Researcher: The target is a DUF2384 domain-containing protein from Actinomycetes: MARSRQATENVRRALERDHGLLTEAEADALLGDQPRAGLVGVLRDGELRYPGFQCAGAGILSVMAPLLELARANGWDDSNVALWLFSPITSFGGSDRPMDHLDDAKALLAVAKDSFEAEW

The starting design is an 89-residue minibinder: MKKLSKSERRFLFFLFQIAGGNGGKEEFVKDLLEAYKENGGDVEEALRELARRVGKSEEEVNEYVDAIFAWADAFGIDIDELVELLKEQ

A model of the two together, with the target as the first chain:
């Protein structure tokens, strides 16, 4: 397996270990009829799974919909957004990850805009 | 000046965001090229060296390097080829 694909699998395992993945059935049970448009999904063995960090109580964190709209406007798929959320970037003062700031929508979306629209 | 692809420019931004120190983009590229050369063209060892320079623990170094390579996978980047292009800037 190429080093880059191995790294993708390592990150996937770490995200699953730390936050879990809801199956479609688990998401249905938790969210009911709520639209899935504001939810990051990842494919596992041809099935959608939903990382658990984006849910609070019986709902989707409100920052997720505008985050995903911004990502999609810049050509990012859901797996890119999940990777970004789990990436240690310096925008938050060192070893923090964007997912550690999901409760600060203004700050997160500002950093996301810079990240998704930035080029070298 | 050789033009980087959009994917290469996006990847390089994230490489800088993950493994950059307190310096700017020019200093980061210089440090990357130096680490690459000093490690005999082994990009992974170069990236590990950059992560260690910013004071990362061994566990954090592994996480940072995996994040970088995962971004390379996501954008279809060959990091060795990118570093060679950066020498021409």
């Amino acid at each position: 397996m190429a080093r880059s694909r191995q790294a993708t699998e390592n990150v996937r395992r770490a995200l699953e270990r730390d936050h879990g993945l809801l199956t479609e059935a688990e998401a249905d049970a938790l969210l009911g009829d709520q639209p899935r448009a504001g939810l990051v999904g990842v494919l596992r063995d041809g099935e959608l799974r939903y990382p658990g960090f984006q849910c609070a109580g019986a709902g989707i964190l409100s920052v997720m919909a505008p985050l995903l709209e911004l990502a999609r406007a810049n050509g990012w798929d859901d797996s890119n957004v999940a990777l970004w959320l789990f990436s240690p970037i310096t925008s938050f003062g060192g070893s923090d990850r964007p997912m550690d700031h999901l409760d600060d929508a203004k700050a997160l979306l500002a950093v996301a805009k810079d990240s998704f629209e930035a080029e070298w | 000046m050789k033009k980087l692809s959009k994917s290469e420019r996006r990847f390089l931004f994230f490489l800088f965001q993950i493994a950059g120190g307190n310096g700017g983009k020019e200093e980061f590229v210089k440090d990357l090229l130096e680490a690459y050369k000093e490690n005999g063209g082994d990009v992974e060892e170069a990236l590990r060296e950059l992560a260690r320079r910013v004071g990362k623990s061994e566990e954090e170094v592994n996480e940072y390097v995996d994040a970088i390579f995962a971004w390379a996978d996501a954008f279809g980047i060959d990091i060795d080829e990118l570093v060679e292009l950066l020498k021409e800037q």

Where do they meet?

Modeller: Binder helix 1 lies against the target's C-terminal residues, S115 to W120, and its P88 to S91 loop. Helix 2 also touches target W120, helix 3 reaches target R3, and helix 4 runs along the target's first helix and a hydrophobic patch of W76, L83 and W84. All structures and outcomes here are computed, not measured.

Researcher: Call the best design so far the template. What does F13K in helix 1 do to it?

Modeller: The modelled interface is essentially unchanged. Phenylalanine packs against target S115 and A118, whereas lysine forms a salt bridge with target D114. One interaction may compensate for the other. The starting design remains the template.

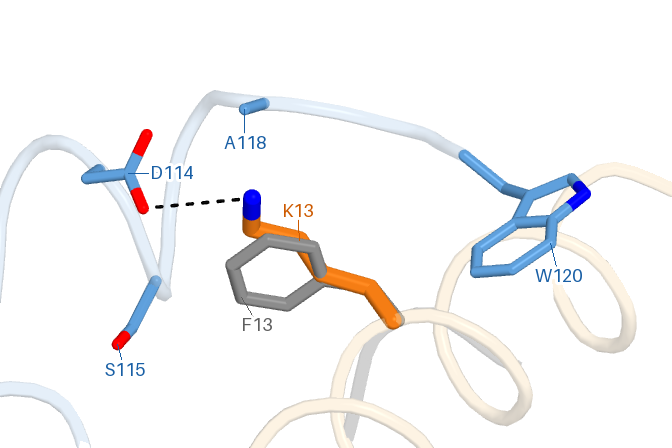
F13K near target D114, S115 and A118, with the old side chain gray, the new one orange and target residues blue. Here and below, any dashes link polar atoms that lie close in one sampled model; the description keeps to bonds found in a majority of the models.

Researcher: What about Q17D/Y64H?

Modeller: The modelled interface improves, and this becomes the template. Binder D17 keeps glutamine's packing on target I89 and its backbone bonds to T90, while adding hydrogen bonds to T90 and S91. A short carboxylate is well suited to a loop offering hydroxyls and backbone amides. In helix 4, H64 still rests on target P88 and gains a hydrogen bond to S95. Either replacement could be responsible.

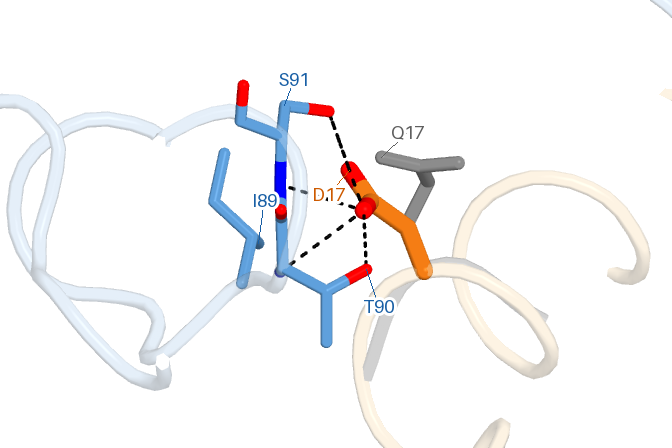
Q17D beside target I89, T90 and S91.

Researcher: And R10W/D66S?

Modeller: Here the modelled interface deteriorates sharply, so both are dropped. Tryptophan packs on target N74 and W76 but loses arginine's hydrogen bond to the N74 backbone. In helix 4, serine gives up aspartate's salt bridge with target R3 and hydrogen bond to N10. Binder R9 also loses its salt bridge with target E119. The lost polar pairings probably matter, though the blame cannot be divided.

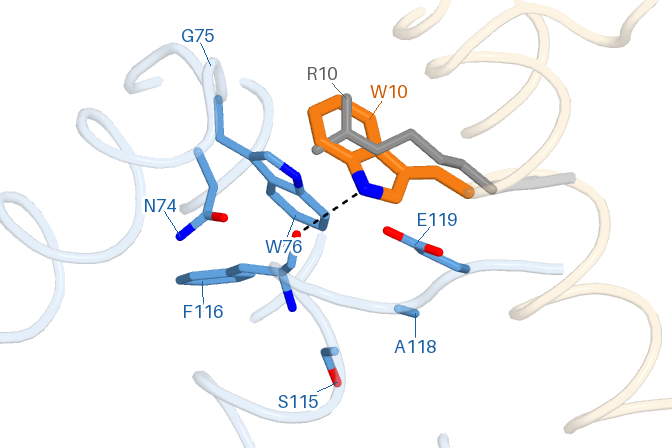
R10W among target N74, W76 and F116.

Researcher: How does F14Q fare?

Modeller: It improves the modelled interface and joins the template. Binder F14 packs against target W76, W84 and S115, while glutamine only grazes them. The contacts do not explain the gain. Perhaps a flexible polar chain is easier to accommodate there than a rigid ring.

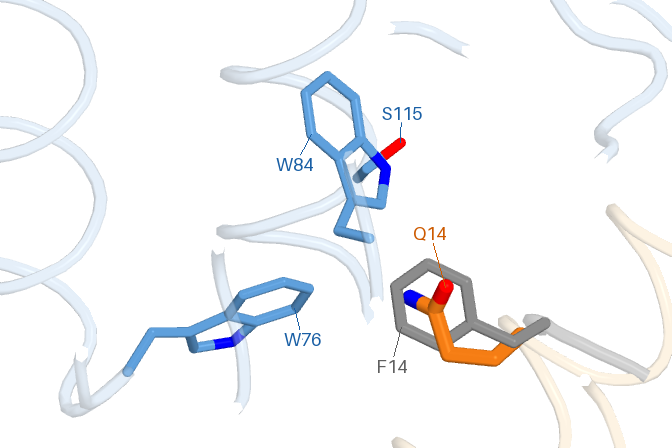
F14Q facing target W76, W84 and S115.

Researcher: Suppose we take F13K/F69W.

Modeller: The modelled interface holds steady, and the template stays. Binder K13 again pairs with target D114, this time retaining contact with A118. In helix 4, tryptophan lies against target R3 and S4 just as phenylalanine does, so the larger ring finds no new partner.

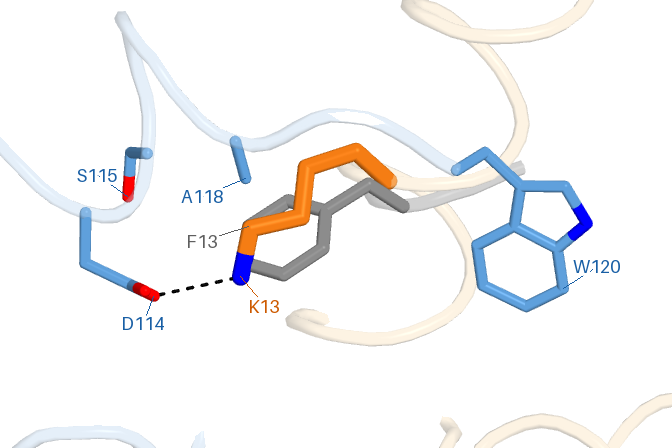
F13K beside target D114, S115 and A118.

Researcher: What happens with A67H in helix 4?

Modeller: There is no real change in the modelled interface, so alanine stays. It packs on target S87, whereas histidine also reaches V11, F86 and P88 and hydrogen-bonds to S87. There seems to be room for a ring, but the extra contact brings no predicted advantage.

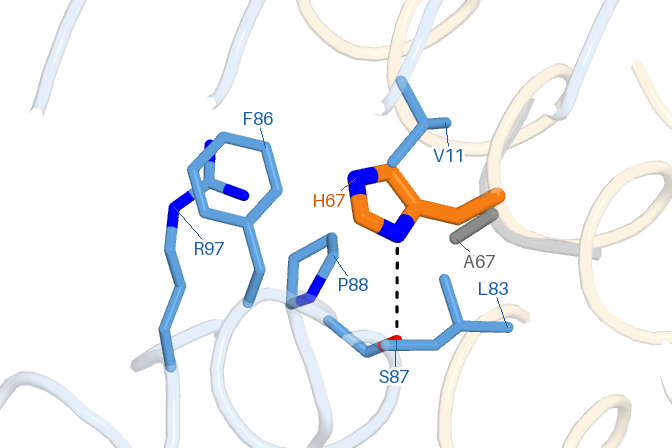
A67H among target V11, F86, S87 and P88.

Researcher: And E44D in helix 3?

Modeller: The modelled interface deteriorates, and the template keeps glutamate. Aspartate preserves the salt bridge with target R3 but, being one carbon shorter, no longer packs against it. Elsewhere, binder R9 loses its salt bridge to target E119 and backbone bond to W120. Those distant losses may matter more than the local one.

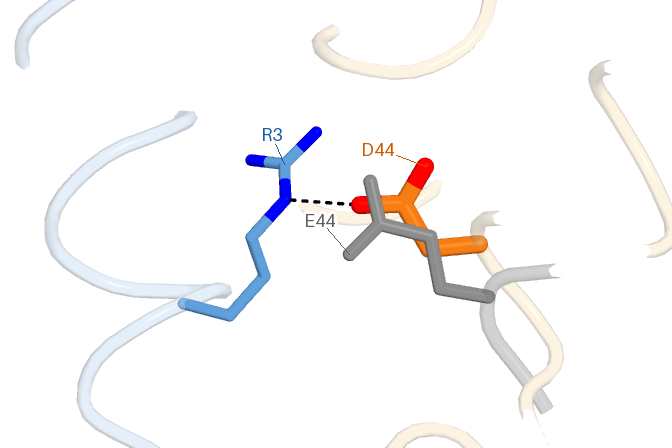
E44D opposite target R3.

Researcher: What does F69W do alone?

Modeller: It leaves the modelled interface about level and is not carried forward. Either ring covers target R3 and S4. Binder E44 stops packing on R3 here too, which suggests that this contact alone is dispensable.

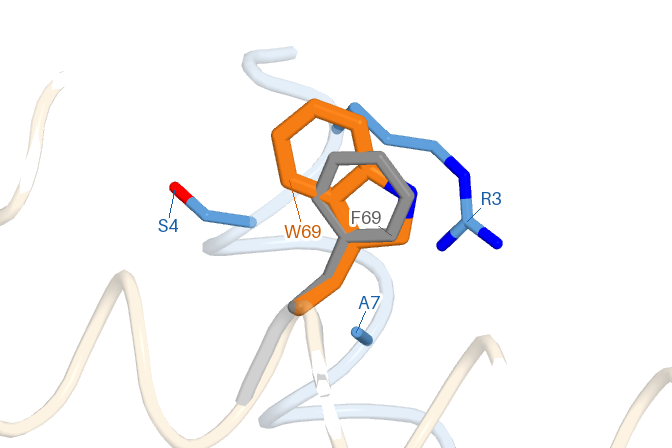
F69W against target R3, S4 and A7.

Researcher: And combined, as F16Y/F69W?

Modeller: Again the modelled interface scarcely moves, and neither is kept. In helix 1, tyrosine packs on target W120 as phenylalanine does, with no bond from its added hydroxyl. Binder W69 stays on target R3 and S4. Both replacements preserve an aromatic face, which probably explains the tolerance.

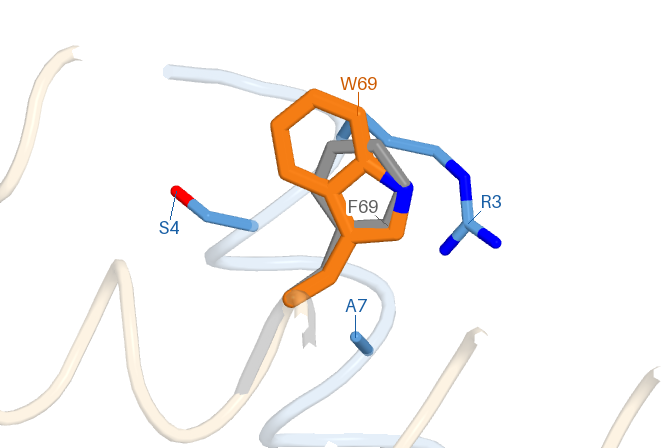
F69W beside target R3, S4 and A7.

Researcher: What about L12G in helix 1?

Modeller: With that replacement the modelled interface deteriorates, so leucine stays. Leucine packs against target W120, while glycine offers only a backbone hydrogen bond. Binder F28 and L86 now pack on W120, and D17 loses its bonds to target S91. I infer that removing the side chain reshapes the pocket around the tryptophan, and glycine may also loosen the helix.

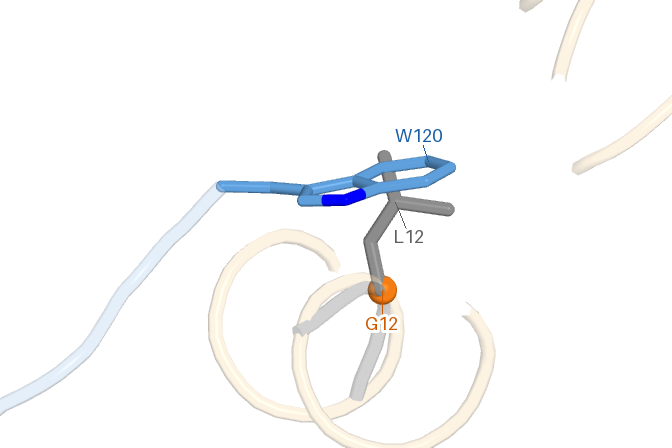
L12G next to target W120.

Researcher: How does W71H in helix 4 compare?

Modeller: The modelled interface is comparable, and the template is unchanged. Histidine keeps tryptophan's packing on target L83 and W84 and its hydrogen bond to S87, but no longer reaches W76 or N80. Binder Q14 now packs on target W76 and bonds to the S115 backbone, while K56 bonds to target S95, possibly making up the difference.

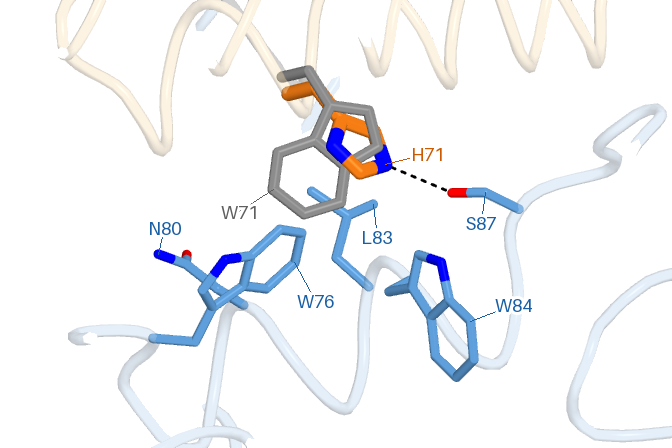
W71H among target W76, N80, L83, W84 and S87.

Researcher: And E44D/W71H together?

Modeller: The pair makes no appreciable difference to the modelled interface and is not adopted. Binder D44 retains only the salt bridge to target R3, and H71 behaves as it does alone. This time binder R9 keeps its hold on the target's tail, so the cost of E44D appears to depend on its surroundings.

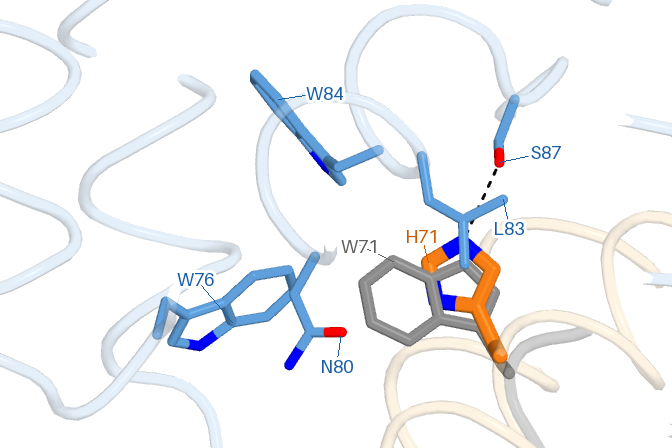
W71H beside target W76, N80, L83, W84 and S87.

Researcher: What does A74Q in helix 4 bring?

Modeller: The modelled interface stays much the same, as does the template. Alanine only brushes target N80 and L83. Glutamine packs on target S79 and L83 and hydrogen-bonds to N80 and the S79 backbone. Weakened contacts from binder R9 and D17 may offset those gains.

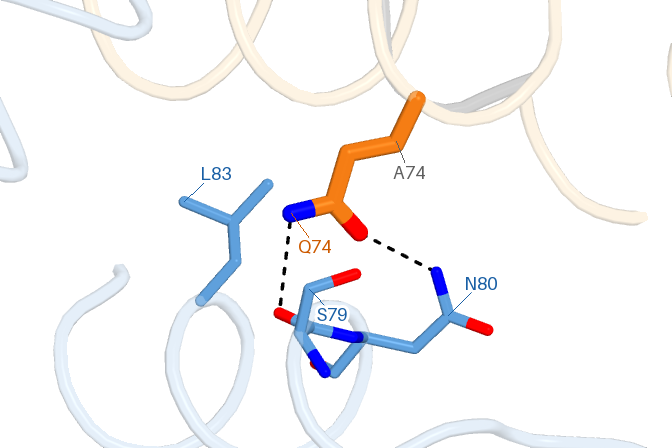
A74Q near target S79, N80 and L83.

Researcher: What about E44A/F69H?

Modeller: The modelled interface deteriorates badly, and both are discarded. Alanine touches target R3 but cannot form glutamate's salt bridge, and histidine keeps R3 while losing phenylalanine's contact with S4. Binder D66 loses its salt bridge to R3 as well. Leaving that arginine without its acidic partners is a plausible cause, though neither replacement is isolated.

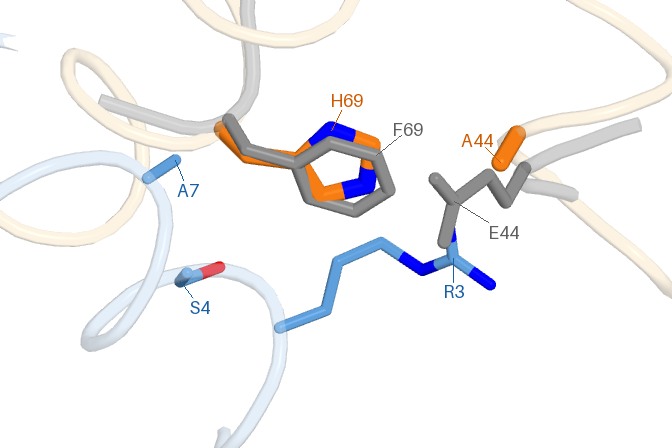
E44A/F69H around target R3, S4 and A7.

Researcher: And A67H/F69W?

Modeller: No clear shift appears in the modelled interface, so the template stands. Binder H67 again extends from target S87 to V11, F86 and P88. Binder W69 adds packing on target A7, while A70 loses it. Neither replacement helps alone, and the combination is no different.

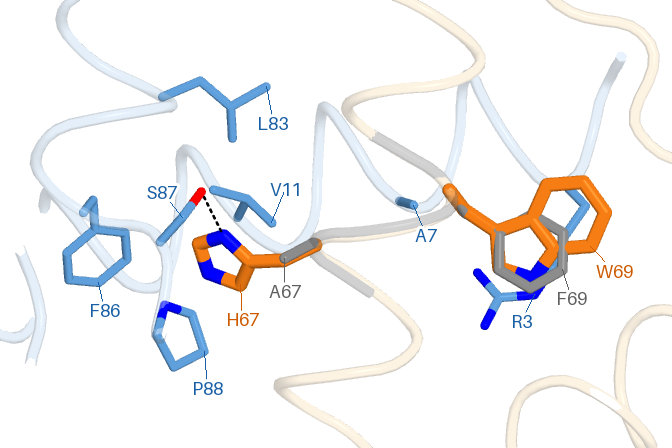
A67H/F69W with target R3, A7, V11, F86, S87 and P88.

Researcher: How does F69D/D73Y turn out?

Modeller: A large deterioration of the modelled interface rules this pair out. Binder D69 touches target A7 in place of R3 and S4. Further along helix 4, Y73 keeps aspartate's contact with target R5 but loses S4 and the hydrogen bond to T8. Together they probably loosen the fit along the target's first helix, and the new acid forms no salt bridge with R3.

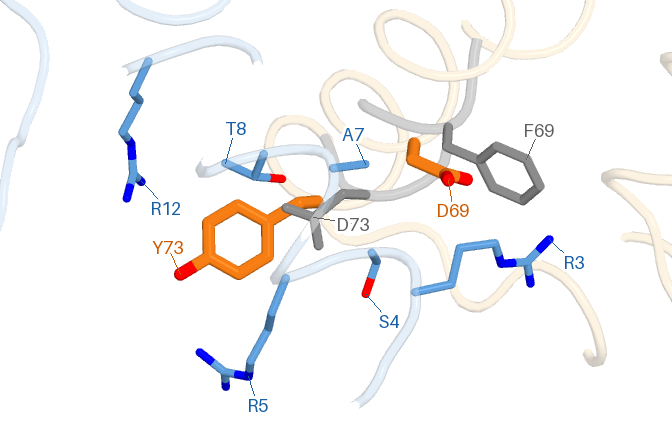
F69D/D73Y along target R3, S4, R5, A7 and T8.

Researcher: What about A70L, in the same helix?

Modeller: The modelled interface deteriorates steeply, and alanine is retained. It sits against target A7 and L83, and leucine adds T8 and V11. Yet binder D17 loses its backbone bonds to target T90, and F13 leaves target S115. The likely reading is that extra bulk in a snug spot displaces the binder.

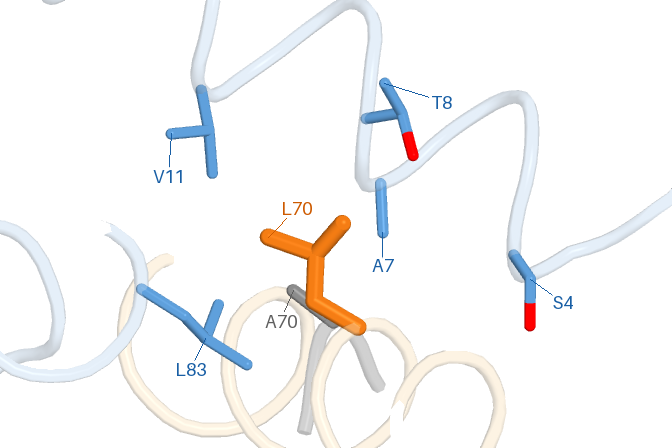
A70L among target A7, T8, V11 and L83.

Researcher: And D17Q/F28R?

Modeller: The modelled interface is roughly unaltered, and the template is kept. Restoring glutamine preserves the backbone bonds to target T90 and a hydrogen bond to S91, but drops aspartate's extra bonds. In helix 2, arginine packs on target W120, which phenylalanine hardly reaches. Either that compensates, or aspartate contributes little to the earlier gain.

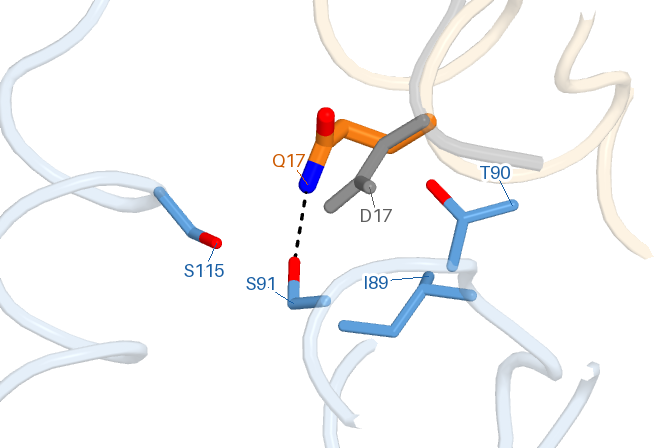
D17Q beside target I89, T90 and S91.

Researcher: What does Q14A/I18L do?

Modeller: It makes the modelled interface deteriorate and is not kept. In helix 1, Q14 lightly touches target W76, W84 and S115, and I18 skims the target from S87 to T90. Neither new side chain holds a stable contact, and binder R9 loses its backbone bond to target W120. Those light touches may help position the helix, but the two effects cannot be separated.

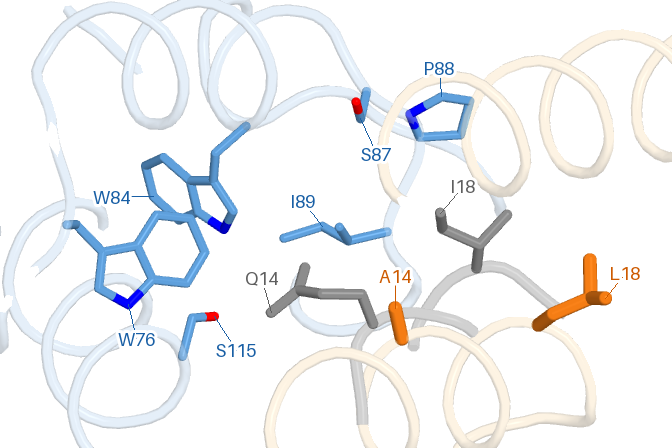
Q14A/I18L near target W76, W84, S87, P88, I89 and S115.

Researcher: Which design is best overall?

Modeller: The one carrying F14Q/Q17D/Y64H, whose interface is confidently predicted and improves on the start: MKKLSKSERRFLFQLFDIAGGNGGKEEFVKDLLEAYKENGGDVEEALRELARRVGKSEEEVNEHVDAIFAWADAFGIDIDELVELLKEQ

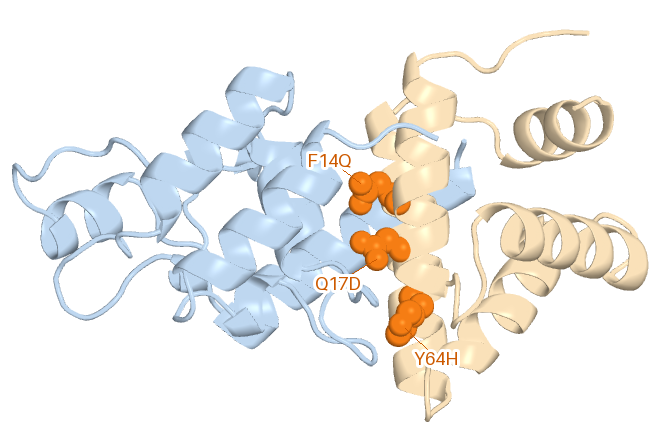
The final complex, with the target pale blue, the binder pale orange and side chains that differ from the start as orange spheres.

Researcher: So what does this target want from a binder?

Modeller: The predictions favor enclosing target W120 with binder L12, F16, K25 and V29, while R9 bonds to its backbone and pairs with E119. At target T90 and S91, they favor a hydrogen-bonding residue at binder position 17, with aspartate and its companion H64 in the best design. Binder position 14 does better with glutamine than phenylalanine.

Around target R3, they favor acids at binder positions 44 and 66 and a large aromatic at 69, with D73 bonding to target T8, although much of that evidence comes from paired replacements. Binder position 70 should stay small, and 71 accepts tryptophan or histidine, both bonding to target S87.

The predictions argue against glycine at binder position 12, leucine at 70 and stripping the acids from around target R3. Added contacts at binder positions 67 and 74 bring no predicted gain, so judge a replacement by what happens across the whole interface.